User: The target is phosphinothricin N-acetyltransferase from Limosilactobacillus: MTIKFELATNKDLPKIVEIYNEAIPTHQSTADLEPITIDDRIDWFNSFDDTHPIWLIKANDETVGWVALEQMYGRAAYQKSAEIAIYLSPNGQGKGIGPQAIQFLKDQAKELGLKAIAAYVLSQNLPSRKMFERSGFAEWGHLPKVCIFDDIERDIYIYGYHPND
The starting design is an 88-residue minibinder: MEPTDEELEAMARRAEEEGARLVQEIETDDDGRTVAVAYFVDEDSPDYDPDNPPGSGAAIGVFRSTDPAYVRRVYARLIRLYLRARRR

Folding the sequences together gives this model.
């Protein structure tokens, strides 16, 4: 299985949204509760730049996910920080792609001059929590009971990494 | 010897003009060694080979090494230059 990281273009936005929407009903990866539209994400896509890129993940020339170094909080003091996004379609899960994507992001953040990268992980998403812990991320924060899914309160864990330490 | 920023910028501008995509992947060479590859490829070209995109006539600026740090540095420089070219 050949894994490729391809810098995304505007043509890829429908597939990015499709993969994101597949995660919504799982209640594991995103705090959005309803599907989003392509139009909802045009400005978000155009916000990516040369230090905060977004990539497709391709396995055997098929798009199976996407990864991004997103703008963190949108304030100037955070310009050397990024929030990690990793989304895999169901057929890209359970194949070791997640850890490879994290390593790719760590390496790229270093080369792009980012000083801090952080992931926000829902407390019930045990696979993702273990994956970040095993990938050298430290717990930087814990936000208790900040999300609600079907009347169930969930926490957010913040996992952080400094590429140049 | 790493390419100059002028060489990479010229590749990035050409790639943007042609609609080529910037890719990083891992290959296995004939001796079973892991090789990191960064390249531009026009997936819409009649010369595109999905089984070997960086070896096809659709590829622009192929960087291949058994030293993956070299390829990652070049790829990051290309990201910056390609995105700047795309914004113009």
Where do they meet?

Model: The binder's first strand pairs with the target's N-terminal strand at Phe5 and Leu7. Its second helix covers the target's Leu7, Trp55 and Phe104, reaching acidic residues on either side: Asp49 and Asp50 in a loop, Asp107 and Glu111 in a helix. All structures and binding effects here are inferred by computation, not observed.

User: With that design as the current lead, what does the replacement p.Tyr82Phe in the binder's second helix do?

Model: It is predicted to be severely damaging. Tyr82 packs against the target's Leu7, and with phenylalanine the candidate has no reliable modelled pose. Only a hydroxyl is removed, and the contacts do not explain so large an effect.

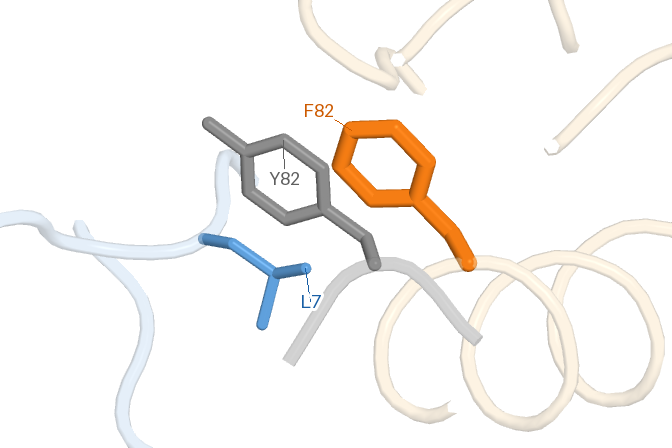
The replacement p.Tyr82Phe beside the target's Leu7, with the old side chain gray, the new one orange and target residues blue. Dashes in these pictures mark polar contacts in a single prediction; a bond that most other predictions lack is treated as absent in the text.

User: What about p.Ile26Phe, p.Pro53Leu and p.Arg84Asp together?

Model: Predicted affinity decreases sharply, and the current lead stays. The binder's Ile26 and Pro53 only graze the target's Ile3 and Lys4, while Arg84 forms a salt bridge with its Asp50. Aspartate there could repel Asp50, but with no dependable pose and simultaneous replacements, the cause is uncertain.

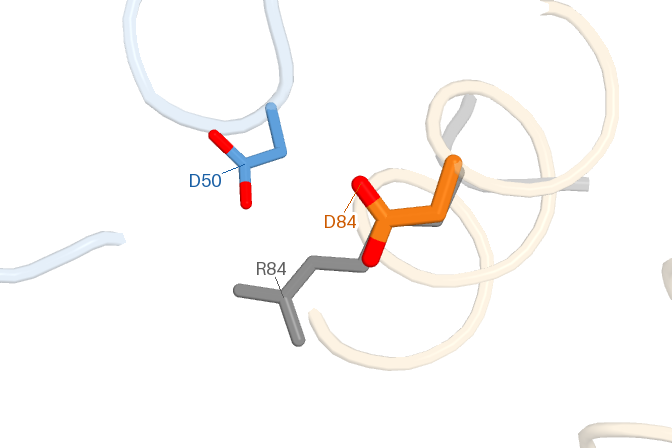
The replacement p.Arg84Asp with the target's Asp50.

User: And p.Glu43Arg, in a binder loop?

Model: The calculation disfavors it. Glu43 sits near the target's acidic Glu6 and Asp61, but also pairs with its Lys58. Arginine might suit the acids yet repel the lysine, though the candidate cannot be placed well enough to tell.

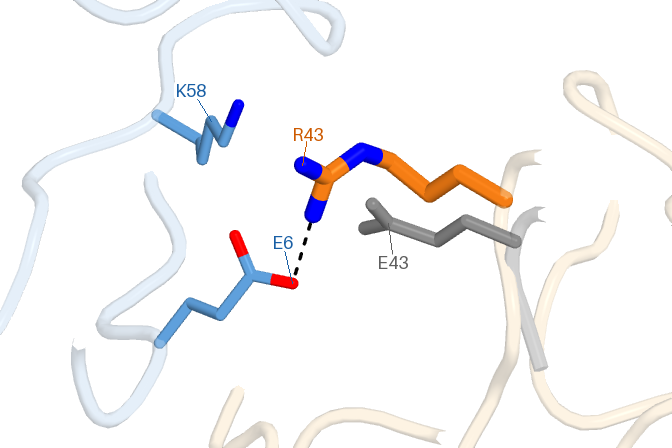
The replacement p.Glu43Arg with the target's Glu6 and Lys58.

User: How does p.Leu83Ile, in the second helix, fare?

Model: It is predicted to be advantageous and becomes the current lead. Both side chains pack against the target's Leu7, Asp49 and Asp50. Elsewhere, the binder's Arg80 gains a hydrogen bond to the backbone of the target's Glu111, while its Ile79 loses touch with the target's Pro53. Isoleucine branches closer to the backbone and may seat the helix a little differently.

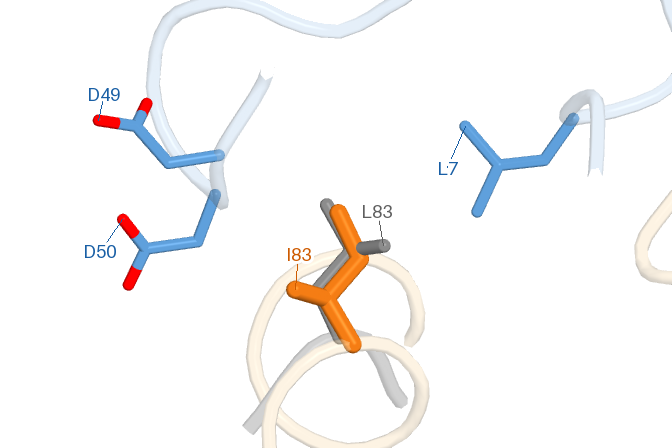
The replacement p.Leu83Ile with the target's Leu7, Asp49 and Asp50.

User: What happens with p.Met1His, p.Val37Thr and p.Arg72Ala?

Model: This candidate is expected to be a much stronger binder, and all three replacements carry forward. Binder positions 1 and 37 make no lasting target contact before or after. Arg72 gives up packing and a salt bridge with the target's Asp107, while Ala72 hydrogen-bonds through its backbone to the target's Gln108.

The binder's Ile26 now pairs backbones with the target's Ile3, and its Glu25 and Ala76 pack on the target's Thr2 and Leu112. Its Gln24 loses a hydrogen bond to Gln108, and its Pro50 leaves the target's Asp61. A smaller residue at 72 may let the binder settle closer, but no replacement is isolated.

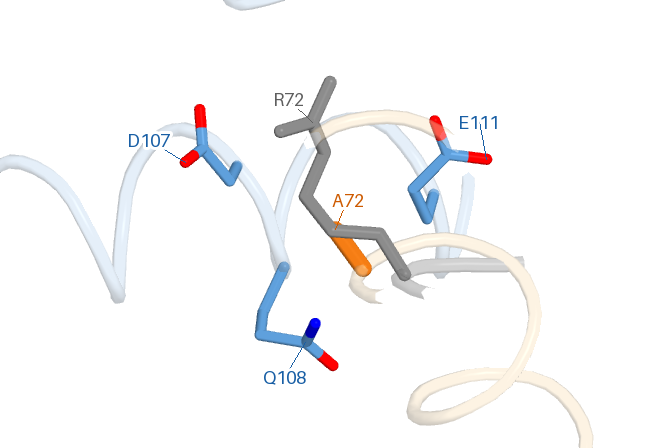
The replacement p.Arg72Ala with the target's Asp107, Gln108 and Glu111.

User: What does p.Arg84Lys do, near the end of the second helix?

Model: It is predicted to be tolerated, with no clear gain, so the current lead keeps arginine. Lysine retains the positive charge but holds no steady contact in place of the salt bridge to the target's Asp50. That bridge appears dispensable.

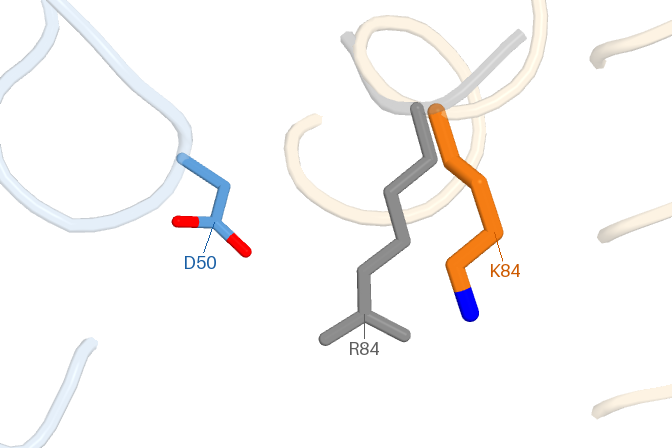
The replacement p.Arg84Lys with the target's Asp50.

User: And nearby, p.Arg86Ser?

Model: Predicted affinity is about unchanged, and Arg86 stays. Its hydrogen bond to the backbone of the target's Ala8 disappears, and the short serine makes no lasting contact. Such a bond at the rim probably adds little, since water can take its place.

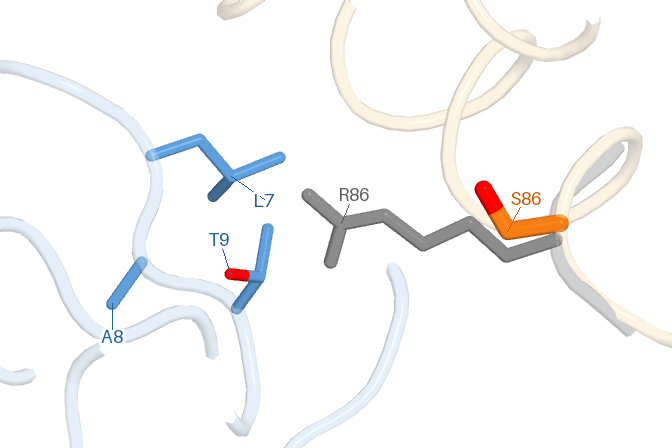
The replacement p.Arg86Ser with the target's Leu7, Ala8 and Thr9.

User: What does p.Tyr82Phe do in the current lead?

Model: Here the calculation is indifferent to it, and tyrosine is retained. Phenylalanine only brushes the target's Leu7, where tyrosine packs against it. The same replacement is predicted to be severely damaging in the starting design, so perhaps the current lead is anchored well enough elsewhere to absorb it.

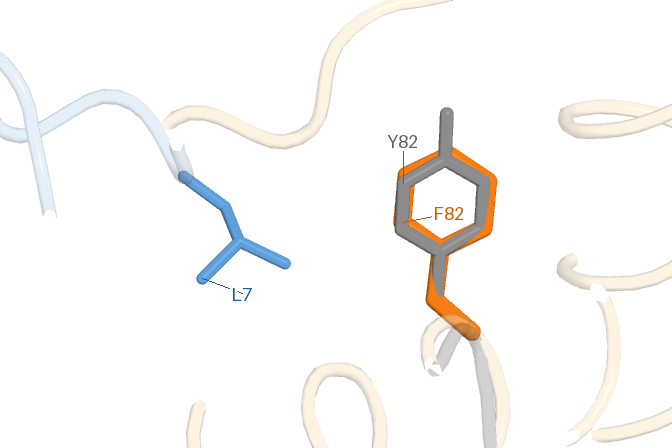
The replacement p.Tyr82Phe with the target's Leu7.

User: How about p.Ala72Leu, p.Ile83Val and p.Arg84Tyr, all in the second helix?

Model: Together they are predicted to diminish binding greatly and are not kept. No trustworthy pose emerges. Leucine might crowd the approach to the target's Gln108, valine offers less surface to its Leu7, Asp49 and Asp50, and tyrosine cannot form a salt bridge with Asp50. Their shares cannot be separated.

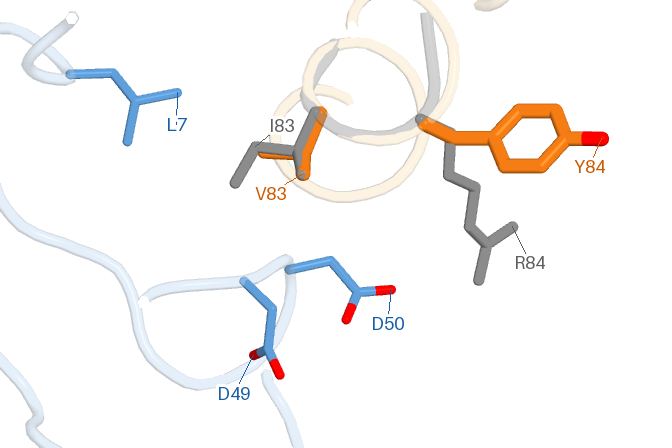
The replacements p.Ile83Val and p.Arg84Tyr with the target's Leu7, Asp49 and Asp50.

User: What comes of p.Val23Ile and p.Gln24Ser in the first strand, with p.Tyr75Glu in the second helix?

Model: The candidate is expected to be a weaker binder, so the current lead stands. Ile23 packs on the target's Lys4 and Glu6 as valine does. Ser24 keeps the backbone pairing with the target's Phe5 but no longer reaches its Phe104. Glu75 hydrogen-bonds to the target's Trp55 and Gln108, yet lacks tyrosine's packing on Trp55 and Phe104 and its bond to the Phe5 backbone.

Other contacts shift too, with the binder's Ile79 taking over from Ile83 against the target's Leu7. A plausible reading is that the aromatic patch loses its cover and gains a poorly suited charge.

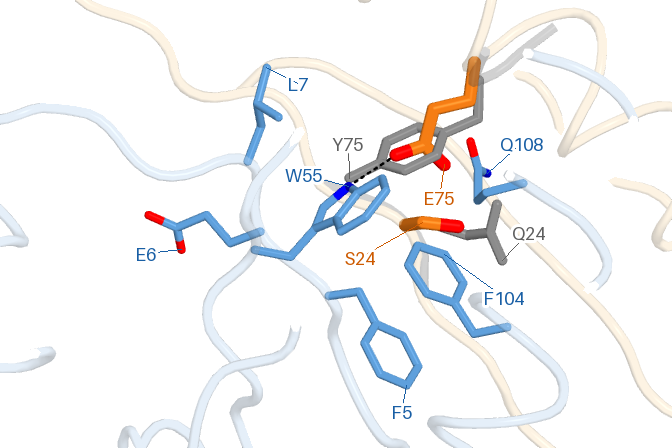
The replacements p.Tyr75Glu and p.Gln24Ser with the target's Phe5, Trp55, Phe104 and Gln108.

User: And p.Arg73Tyr, p.Arg80Tyr and p.Tyr82Lys along that helix?

Model: The calculation strongly disfavors this set, and it is dropped. The new tyrosines still pack on the target's Glu111 and Asp50, respectively, but bring no positive charge to those acids. Lys82 loses contact with the target's Leu7, as does the binder's Ile83, although Ile79 moves onto it. Poorer packing around Leu7 and lost charge matching may both contribute.

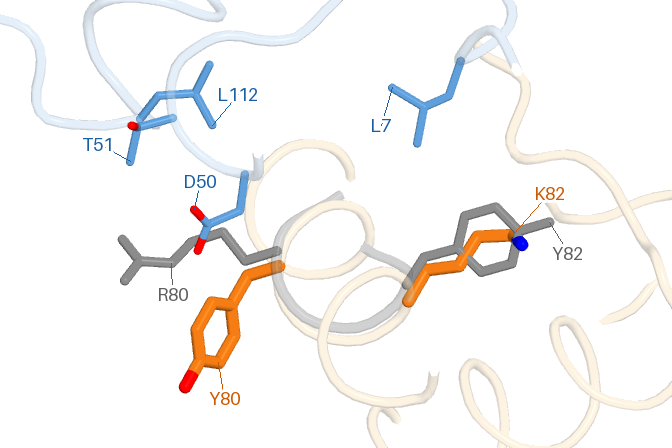
The replacements p.Arg80Tyr and p.Tyr82Lys with the target's Leu7, Asp50 and Leu112.

User: What about p.Gln24Met and p.Glu25Gln in the first strand, plus p.Glu43Pro?

Model: They are predicted to boost binding, and this candidate becomes the current lead. Met24 keeps the backbone pairing with the target's Phe5 and the packing on Phe104, where a nonpolar side chain may fit better. Gln25 packs on the target's Thr2 and Lys4 as glutamate does. Pro43 makes no steady contact, shedding both the salt bridge with the target's Lys58 and the like-charge approach to its Glu6. The binder's Glu27 also gains packing and a hydrogen bond with Thr2. The credit belongs to the set as a whole.

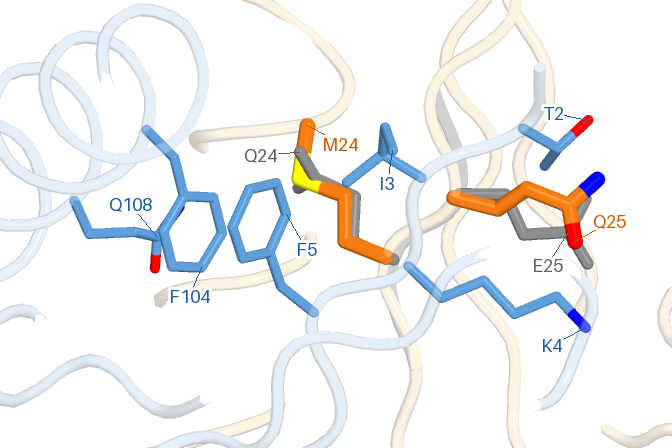
The replacements p.Gln24Met and p.Glu25Gln with the target's Thr2, Lys4, Phe5 and Phe104.

User: How do p.Arg21Tyr, p.Leu22Tyr and p.Tyr48Gln fare?

Model: Predicted affinity decreases steeply, so none is adopted. In the current lead, Arg21 forms salt bridges with the target's Glu6 and Asp12, Leu22 pairs backbones with and packs on its Leu7, and Tyr48 hydrogen-bonds to its Asp61. The candidate has no credible pose. Losing the charge and crowding the strand with rings are possible causes.

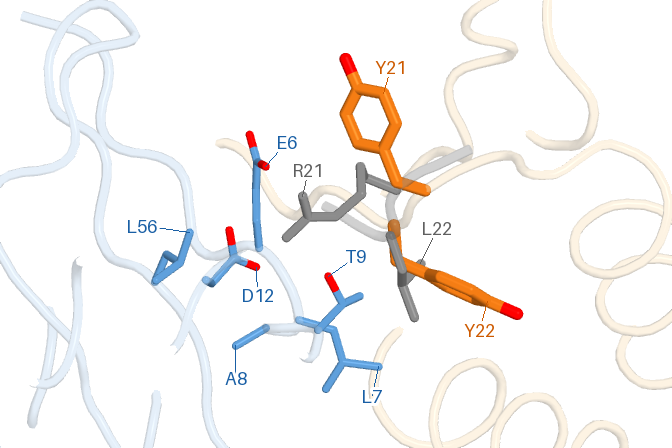
The replacements p.Arg21Tyr and p.Leu22Tyr with the target's Glu6, Leu7 and Asp12.

User: What do p.Gly61Ala, p.Ile79Val and p.Tyr82Phe do?

Model: They are predicted to be tolerated, without displacing the current lead. Binder position 61 has no lasting target contact either way. The shorter Val79 keeps the target's Pro53 but loses Trp55, and Phe82 again only skims its Leu7. Some trimming of these nonpolar contacts seems affordable.

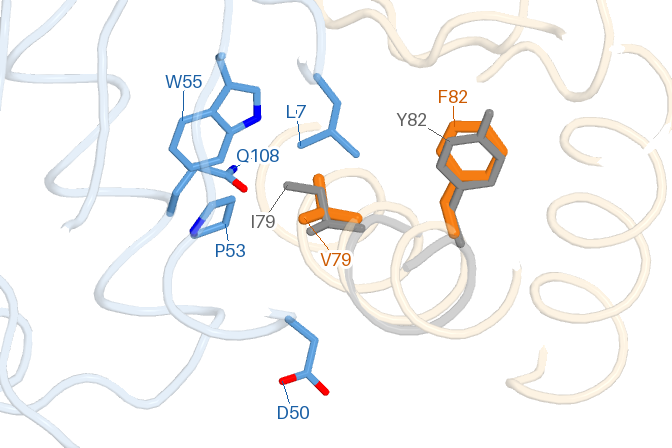
The replacements p.Ile79Val and p.Tyr82Phe with the target's Leu7, Pro53 and Trp55.

User: And p.Glu16Val, p.Glu27Asp and p.Arg33Asn?

Model: The calculation rates this candidate about level with the current lead, which stays. Binder positions 16 and 33 have no steady target contact before or after. The shorter Asp27 loses the hydrogen bond to the target's Thr2 and scarcely reaches it, and the binder's Arg80 loses its salt bridge to the target's Asp50. Neither interaction looks essential.

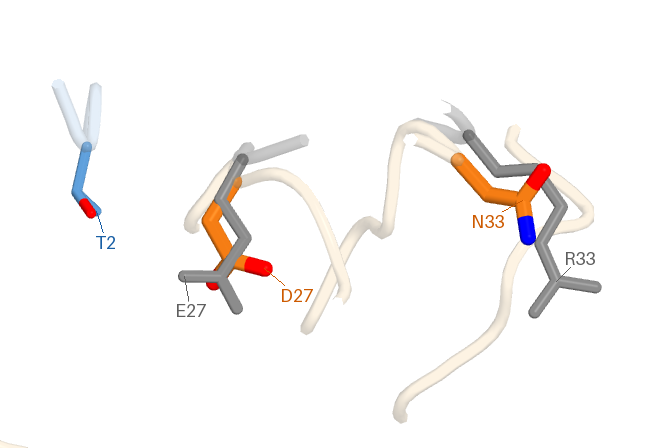
The replacements p.Glu27Asp and p.Arg33Asn with the target's Thr2.

User: Which design is best overall?

Model: It carries p.Met1His, p.Gln24Met, p.Glu25Gln, p.Val37Thr, p.Glu43Pro, p.Arg72Ala and p.Leu83Ile. It has a confidently modelled interface and is expected to be a much stronger binder than the start.
Its sequence is: HEPTDEELEAMARRAEEEGARLVMQIETDDDGRTVATAYFVDPDSPDYDPDNPPGSGAAIGVFRSTDPAYVARVYARLIRLYIRARRR

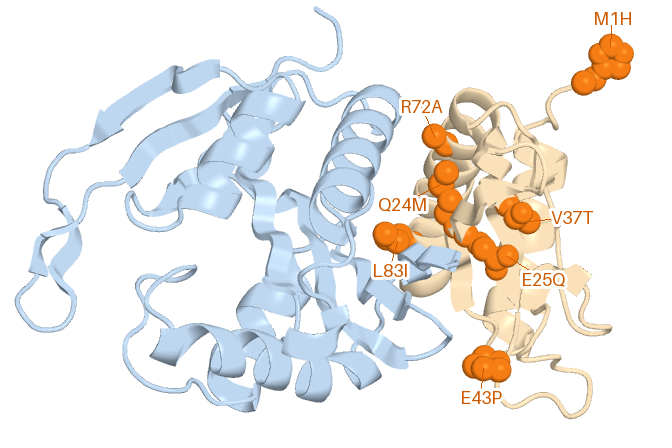
The whole final complex, with the target pale blue, the binder pale orange and side chains that differ from the start as orange spheres.

User: What does this target want from a binder?

Model: The predictions favor a strand whose positions 22, 24 and 26 pair with the backbone of the target's Leu7, Phe5 and Ile3. Around it they favor nonpolar or aromatic cover: binder Met24 and Tyr75 on the target's Phe104, Tyr75 and Ile79 on its Trp55, and Leu22, Tyr82 and Ile83 on its Leu7. The favored design also has a small residue at 72, an uncharged one at 43, and arginines at 21, 73 and 80 facing target acids. Apart from isoleucine at 83, these preferences rest largely on combined replacements and modelled contacts.

Polar contacts from binder positions 27, 84 and 86 appear optional. The predictions argue against arginine at 43 and, less cleanly, against charge at 75 or 82, a short side chain at 24, aspartate at 84, and bulkier or aromatic replacements at 21, 22 and 72.